The target is a protein-tyrosine-phosphatase from Chlorobiaceae.

Target sequence: MKHALLFVCYENICRSPMAEGIFSRLVAEGMSHDLFTVASAGTVCSQKGEPPDSRAVSTALAHGIDISAQRARCIHDMEIDRFTKIFVMDVDNYHDVIRYGNSMSESLPVTMVADYLADSAVDTIEDPYYGTTDDFMSVYYLLSEALGNIYKELSP

Starting binder and initial lead: MDEMLETLREVFEELEEEVRDSPDEKRRADVQRQFYHVSSALRRGDSPASRAQRRQLRRYLFTEEGRRRFLRYLDPAKRERVERALAQ

Modelled complex:
């Protein structure tokens, strides 16, 4: 079964670009391109066409993942109903995607990325936009853990 | 502490409304993000993640550069309201 995955945050410049990069590397390392397609988007279009935040680019690159060629997209400009799984970063993202699905009369398959973390006290992947380099690194590590678990669950 | 965030939300709600029809896409996007982050921090209540997000924003606003970037679109009256709230 082929999975079409969408990672969603607010503006598609910090969290979801790193998630797309991390999952794409898992797909490549597992030689599983016939099982997965991977994309990312924001719930708003304010950064459409822009590269990821330079801090997200630097953080991912420090771990060998080059996301610099990605360009921001928003859920309103894509065929979101073609995705088999939609992973959101925080509860505001969750509500925004659900609301968008309802406006289209679609029941979208939305799940919180944090549901895949071992520590149940961490229930969200918070936006690092006003944070430090440490906050971006923390987001990277949380995403790396959760996406590794998503990959294991969806892989045969 | 919720009073500081309520003041910020009120100020940035007013600003978001003022810039809604501006042709300046960057200004609209920046203000939308500022309003979104303050509103989100209030909506999420008192959880470990919410406290961490509030701490992140507070830290940012107590740097000179952070205040300069975050308050750049505020008129003097709005800026004074925010600065009073931050001094608490």
């Amino acid at each position: 079964m082929k999975h079409a995955l969408l990672f969603v945050c607010y503006e598609n410049i910090c969290r979801s670009p790193m998630a797309e990069g991390i999952f794409s590397r898992l797909v490549a390392e597992g030689m599983s391109h016939d099982l997965f397609t991977v994309a990312s988007a924001g719930t708003v279009c304010s950064q459409k066409g822009e590269p990821p935040d330079s801090r997200a680019v630097s953080t991912a690159l420090a771990h060998g993942i080059d996301i610099s060629a990605q360009r921001a997209r928003c859920i309103h400009d894509m065929e979101i109903d073609r995705f088999t799984k939609i992973f959101v970063m925080d509860v505001d993202n969750y509500h925004d995607v659900i609301r968008y699905g309802n406006s289209m009369s679609e029941s979208l398959p939305v799940t919180m990325v944090a549901d895949y973390l071992a520590d149940s006290a961490v229930d969200t992947i918070e936006d690092p936009y006003y944070g430090t380099t440490d906050d971006f690194m923390s987001v990277y590590y949380l995403l790396s853990e959760a996406l590794g678990n998503i990959y294991k669950e969806l892989s045969p | 502490m919720d009073e500081m965030l309520e003041t910020l939300r009120e100020v940035f709600e007013e600003l978001e409304e003022e810039v809604r029809d501006s042709p300046d896409e960057k200004r609209r996007a920046d203000v939308q993000r500022q309003f979104y982050h303050v509103s989100s921090a209030l909506r999420r209540g008192d959880s470990p993640a919410s406290r961490a997000q509030r701490r992140q924003l507070r830290r940012y606003l107590f740097t000179e550069e952070g205040r300069r970037r975050f308050l750049r679109y505020l008129d003097p009256a709005k800026r004074e309201r925010v600065e009073r709230a931050l001094a608490q």

All structures and changes in binding described here are predictions, not measurements.

## Variant 1

R33V/R43H/Q56S replaces binder Arg33 (helix 2), which contacts target Glu11, Tyr129 and Tyr130; loop residue Arg43, paired with target Asp92; and Gln56 (helix 3), which meets target Tyr130 and Gly131. Here, predicted binding gets much worse. No reliable placement emerges, possibly because the arginines' salt bridges are gone.

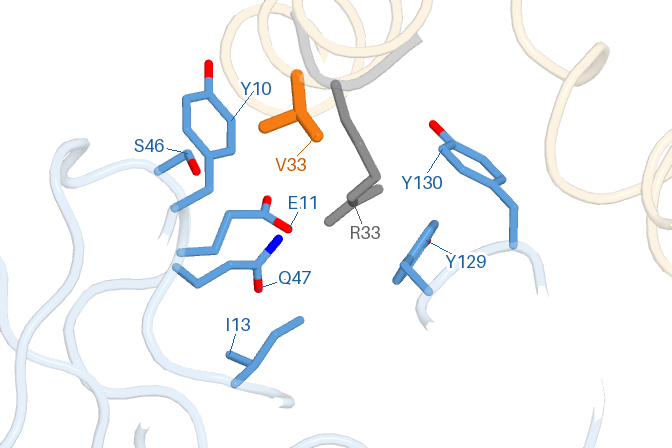
R33V near target Glu11, Tyr129 and Tyr130, with the old side chain gray, the new orange and target residues blue. Only one of the repeated predictions is pictured each time, with dashes for its possible hydrogen bonds; the description keeps to bonds found in a majority of the models.

## Variant 2

Q34V/L57W replaces binder Gln34 (helix 2), which grazes target Tyr130, and Leu57 (helix 3), which rests against it. This yields a binder predicted to grip far less firmly than the current lead. Both new residues keep similar contacts, which leaves the drop largely unexplained.

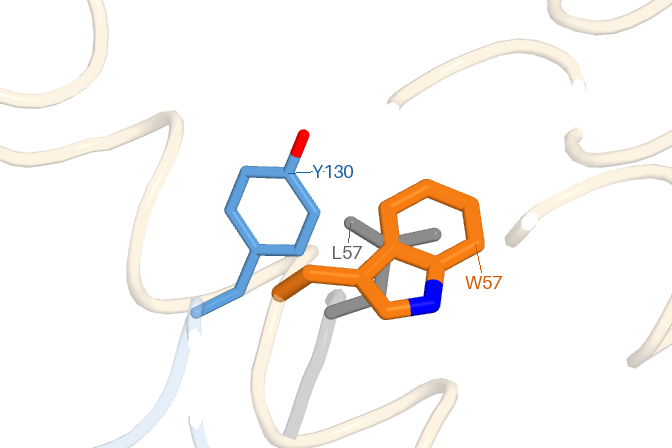
L57W beside target Tyr130.

## Variant 3

S40G/R44H/Q53R changes binder Ser40 (helix 2), hydrogen-bonded to target Asp92; loop residue Arg44, paired with target Asp90, Asp92 and Glu126; and Gln53 (helix 3), against Glu126. Set against the current lead, its predicted binding is inferior. Gly40 and His44 disengage, and Arg53 takes over the acidic partners. The binder shifts, and helix 2 loses hydrogen bonds to target Asp127 and Tyr129, perhaps outweighing the new pairings.

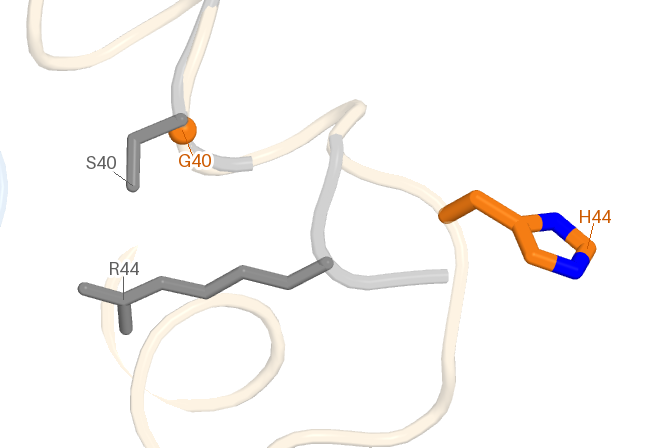
R44H and S40G, with the old binder laid onto the new pose and no target residue close enough to draw.

## Variant 4

Q32N/S40Q/Q56I alters binder Gln32 (helix 2), which brushes target Tyr10; Ser40, bonded to target Asp92; and Gln56, bonded to the target backbone at Tyr130 and Gly131. These replacements tighten predicted binding, and the variant becomes the current lead.

Asn32 makes a backbone hydrogen bond with Tyr10, Gln40 keeps the Asp92 bond, and Ile56 lies against target Tyr130 and Asp135. Binder Tyr36 gains contacts with target Arg15 and Asp127, while Arg44 lets go of target Asp90. Better seating of helix 2 and nonpolar packing at Tyr130 may both help, but no replacement is isolated.

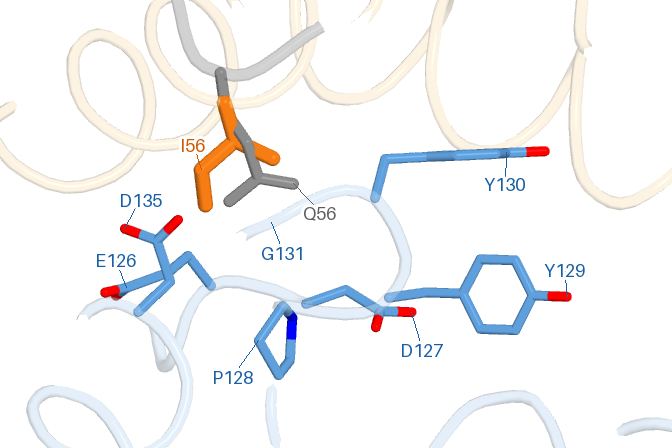
Q56I near target Tyr130, Gly131 and Asp135.

## Variant 5

V38L/A49S/Q53R replaces binder Val38 (helix 2), which has no lasting target contact, and two helix 3 residues: Ala49, against target Thr124, and Gln53, now hydrogen-bonded to the backbone of target Asp127. For predicted binding, the combination is very harmful. The model cannot place the binder reliably, and the helix 3 replacements are the likelier cause because they sit at the interface.

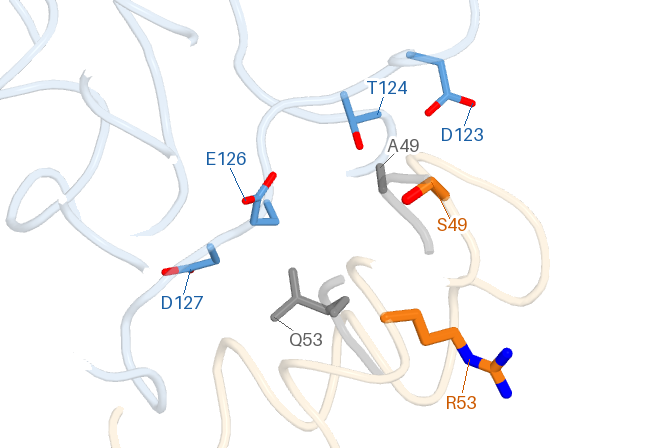
A49S and Q53R laid onto the earlier design's pose, near target Thr124, Glu126 and Asp127.

## Variant 6

S22D/A49S/Q53R combines the same helix 3 replacements with one at binder Ser22, a loop residue without steady target contact. The complex is predicted to hold together much less tightly than the current lead's. Placement is again uncertain, casting suspicion on the shared pair.

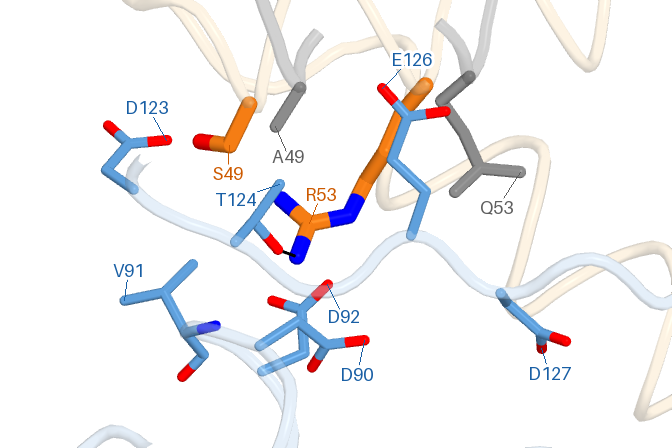
A49S and Q53R near target Asp90, Thr124, Glu126 and Asp127.

## Variant 7

R33K/Q34Y/Y36W alters binder helix 2. Arg33 pairs with target Glu11 amid Tyr10, Tyr129 and Tyr130, and Gln34 skims Tyr130. Binder Tyr36 lies against target Tyr10, Asp92 and Asp127 and hydrogen-bonds to Arg15 and Asp90. With these replacements, predicted binding gets far worse. No dependable arrangement appears. Lysine lacks arginine's flat guanidinium group and tryptophan lacks tyrosine's hydroxyl, so either could spoil the fit.

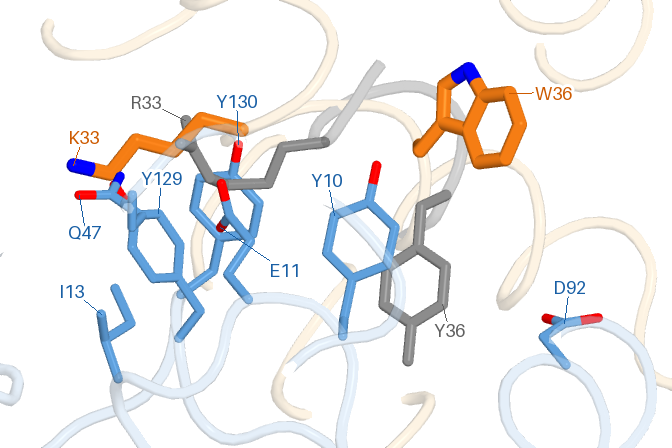
Y36W and R33K laid onto the earlier design's pose, near target Tyr10, Glu11, Asp92 and Tyr129.

## Variant 8

A52R/Q53K/F70L replaces binder Ala52 (helix 3), against target Glu126; Gln53, bonded to target Asp127's backbone; and Phe70 (helix 4), against target Tyr130. The resulting binder is expected to grip much less firmly than the current lead. Its position is unresolved. Long cationic side chains may crowd this acidic loop, or leucine may cover Tyr130 poorly.

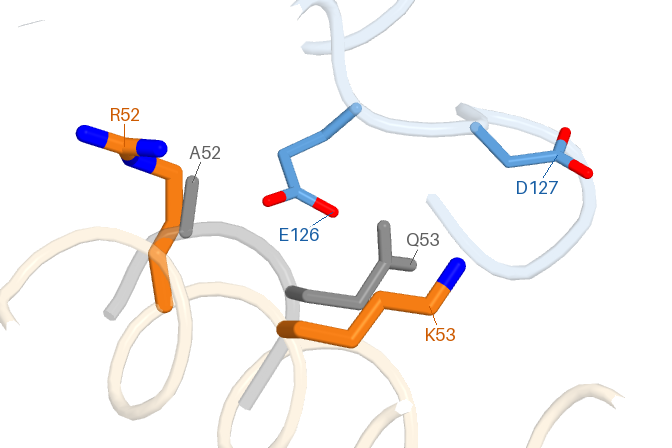
A52R and Q53K near target Glu126 and Asp127.

## Variant 9

N32R/Y36H/R59M changes binder Asn32, bonded to target Tyr10; Tyr36, bonded to target Arg15 and Asp90; and Arg59 (helix 3), paired with target Asp135. Compared with the current lead, modelled binding is far inferior. Arg32 pairs with target Asp96, and binder Arg55 takes Asp135 as Met59 disengages. His36 touches only target Asp92, suggesting that it is too short to stand in for tyrosine.

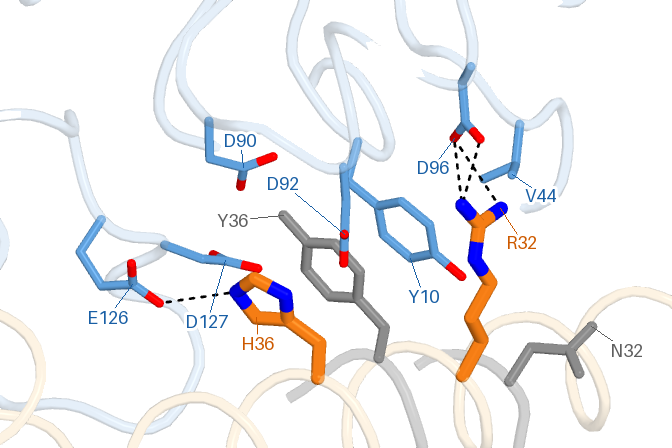
Y36H and N32R near target Tyr10, Asp90, Asp92 and Asp96.

## Variant 10

A49S/Q53R alone replaces the binder residues touching target Thr124 and the Asp127 backbone. Built into the current lead, it greatly loosens predicted binding. No trustworthy placement results. The pair is therefore sufficient for the loss, without the replacements at binder positions 22 or 38.

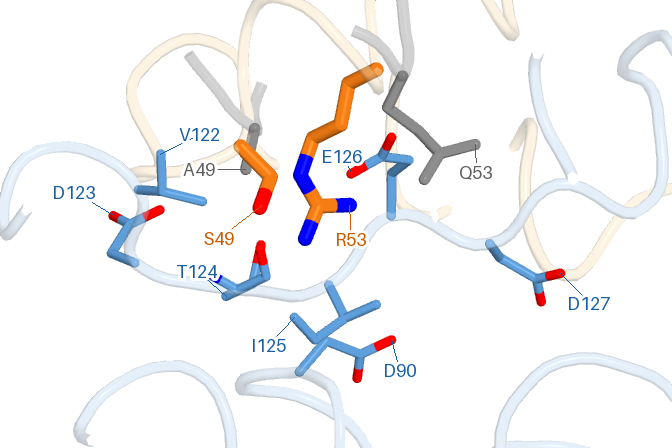
Q53R and A49S laid onto the earlier design's pose, near target Thr124, Glu126 and Asp127.

## Variant 11

Q53R/V82A replaces binder Gln53, at target Asp127's backbone, and Val82 (helix 5), which makes no steady target contact. For computed binding, this is strongly detrimental. Arg53 pairs with target Glu126 but approaches the like charge of target Arg15, and binder Tyr36 loses its hold on Arg15, Asp90 and Asp127. Since Ala82 makes no lasting contact either, Arg53 is the likely cause, consistent with every other variant carrying it.

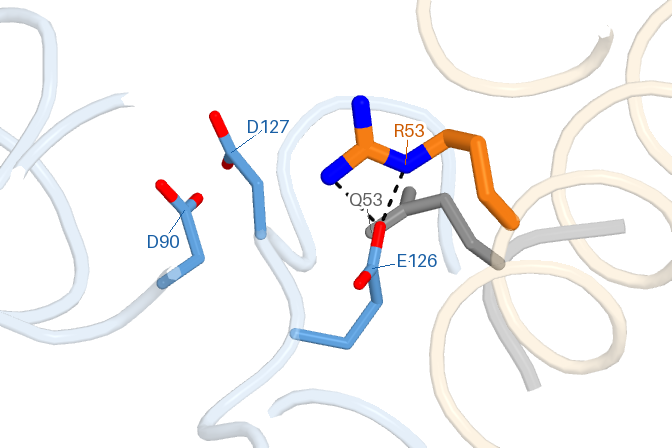
Q53R near target Asp90, Glu126 and Asp127.

## Variant 12

R33Y/S47N/Y60L changes binder Arg33, paired with target Glu11; loop residue Ser47, hydrogen-bonded to target Asp123; and Tyr60 (helix 3), against target Tyr130. This complex is predicted to be far less tight than the current lead's. Tyr33 bonds to target Asp127 but cannot form the salt bridge, Asn47 only grazes Asp123, and Leu60 still meets Tyr130. Binder Asn32 and His37 also lose hydrogen bonds, so weakened polar anchoring may be responsible.

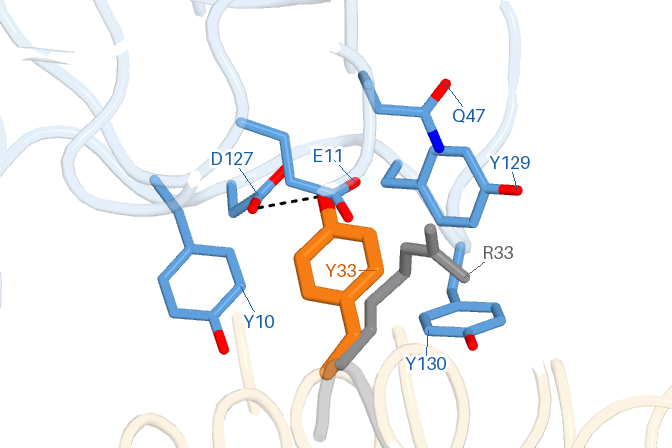
R33Y near target Tyr10, Glu11, Asp127 and Tyr129.

## Variant 13

R33K/R59Y replaces binder Arg33 and Arg59, the partners of target Glu11 and Asp135 respectively. Predicted binding becomes much worse. The binder finds no well-defined position. As in variant 7, positive charge at position 33 may be insufficient without arginine's shape, although Tyr59 could contribute.

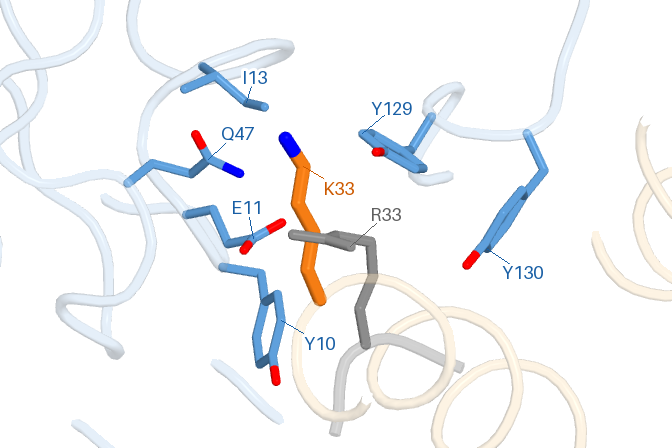
R33K laid onto the earlier design's pose, near target Tyr10, Glu11, Tyr129 and Tyr130.

## Variant 14

Y36K/Y60M replaces binder Tyr36, which spans target Tyr10, Arg15, Asp90, Asp92 and Asp127, and Tyr60, against target Tyr130. It gives a binder modelled to grip far less firmly than the current lead. Met60 keeps its partner, but Lys36 engages only Asp92. The binder shifts and its His37 leaves Asp127, suggesting that a salt bridge cannot substitute for tyrosine's ring and hydroxyl.

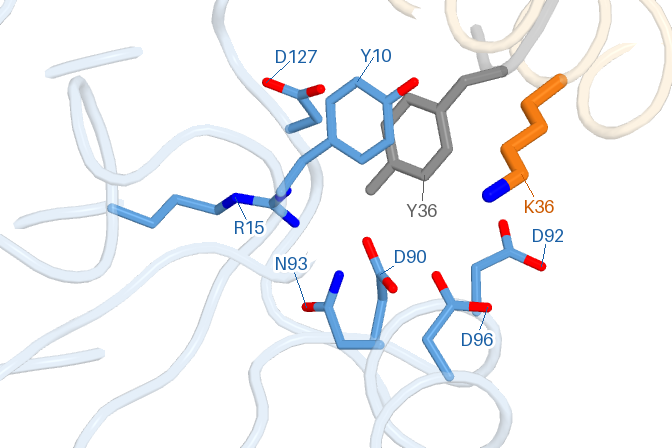
Y36K near target Tyr10, Arg15, Asp90, Asp92 and Asp127.

## Variant 15

R59E/R72Q changes binder Arg59, paired with target Asp135, and Arg72 (helix 4), which has no persistent target contact. Set against the current lead, its predicted binding is superior, and both replacements are kept. Neither new residue steadily touches the target, while binder Arg55 takes over Asp135. That handover also occurs in variant 9, so the contacts do not clearly explain the gain.

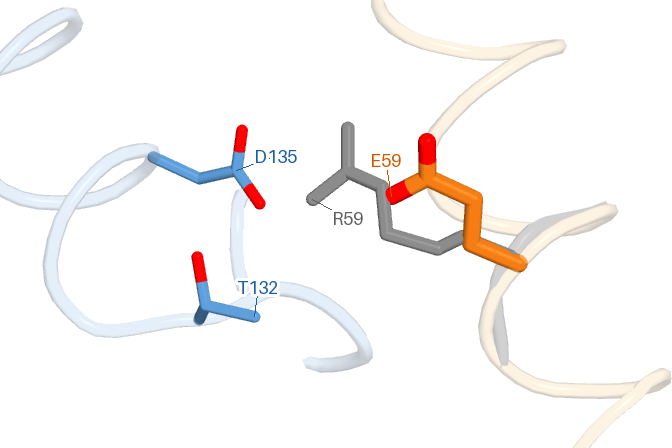
R59E near target Thr132 and Asp135.

## What the predictions favor

Variant 15 is the best design overall. It carries Q32N/S40Q/Q56I/R59E/R72Q, has a confidently modelled interface and is predicted to bind far better than the starting binder.

Final sequence: MDEMLETLREVFEELEEEVRDSPDEKRRADVNRQFYHVSQALRRGDSPASRAQRRILREYLFTEEGRRRFLQYLDPAKRERVERALAQ

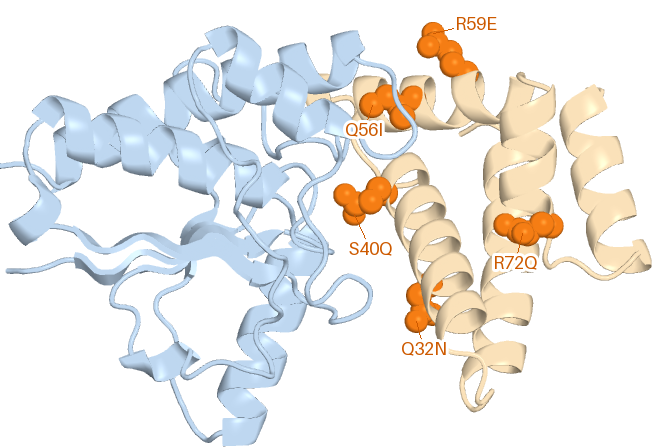
The final complex, with the target pale blue, the binder pale orange and side chains differing from the start as orange spheres.

Because replacements come in groups, preferences at individual positions remain inferences. On binder helix 2, the predictions favor arginine at 33 for target Glu11 and the surrounding tyrosines, tyrosine at 36 for target Arg15 and Asp90, and histidine at 37 for target Asp127. Neutral amides suit positions 32 and 40, which end up bonded to target Tyr10 and Asp90. In the following binder loop, Arg43 pairs with target Asp92 and Ser47 bonds to target Asp123.

On binder helix 3, the favored design keeps small alanines at 49 and 52 against target Thr124 and Glu126, and neutral Gln53 at the Asp127 backbone. Binder Ile56, Tyr60 and Phe70 give target Tyr130 a largely nonpolar cover. Binder Arg55 serves target Asp135, so position 59 need not be positive.

The predictions disfavor replacing binder Arg33 or Tyr36, even conservatively, and placing arginine or lysine at 53. Although this target surface is acidic, new salt bridges do not appear to repay the loss of the hydrogen bonds and ring packing that seat helix 2.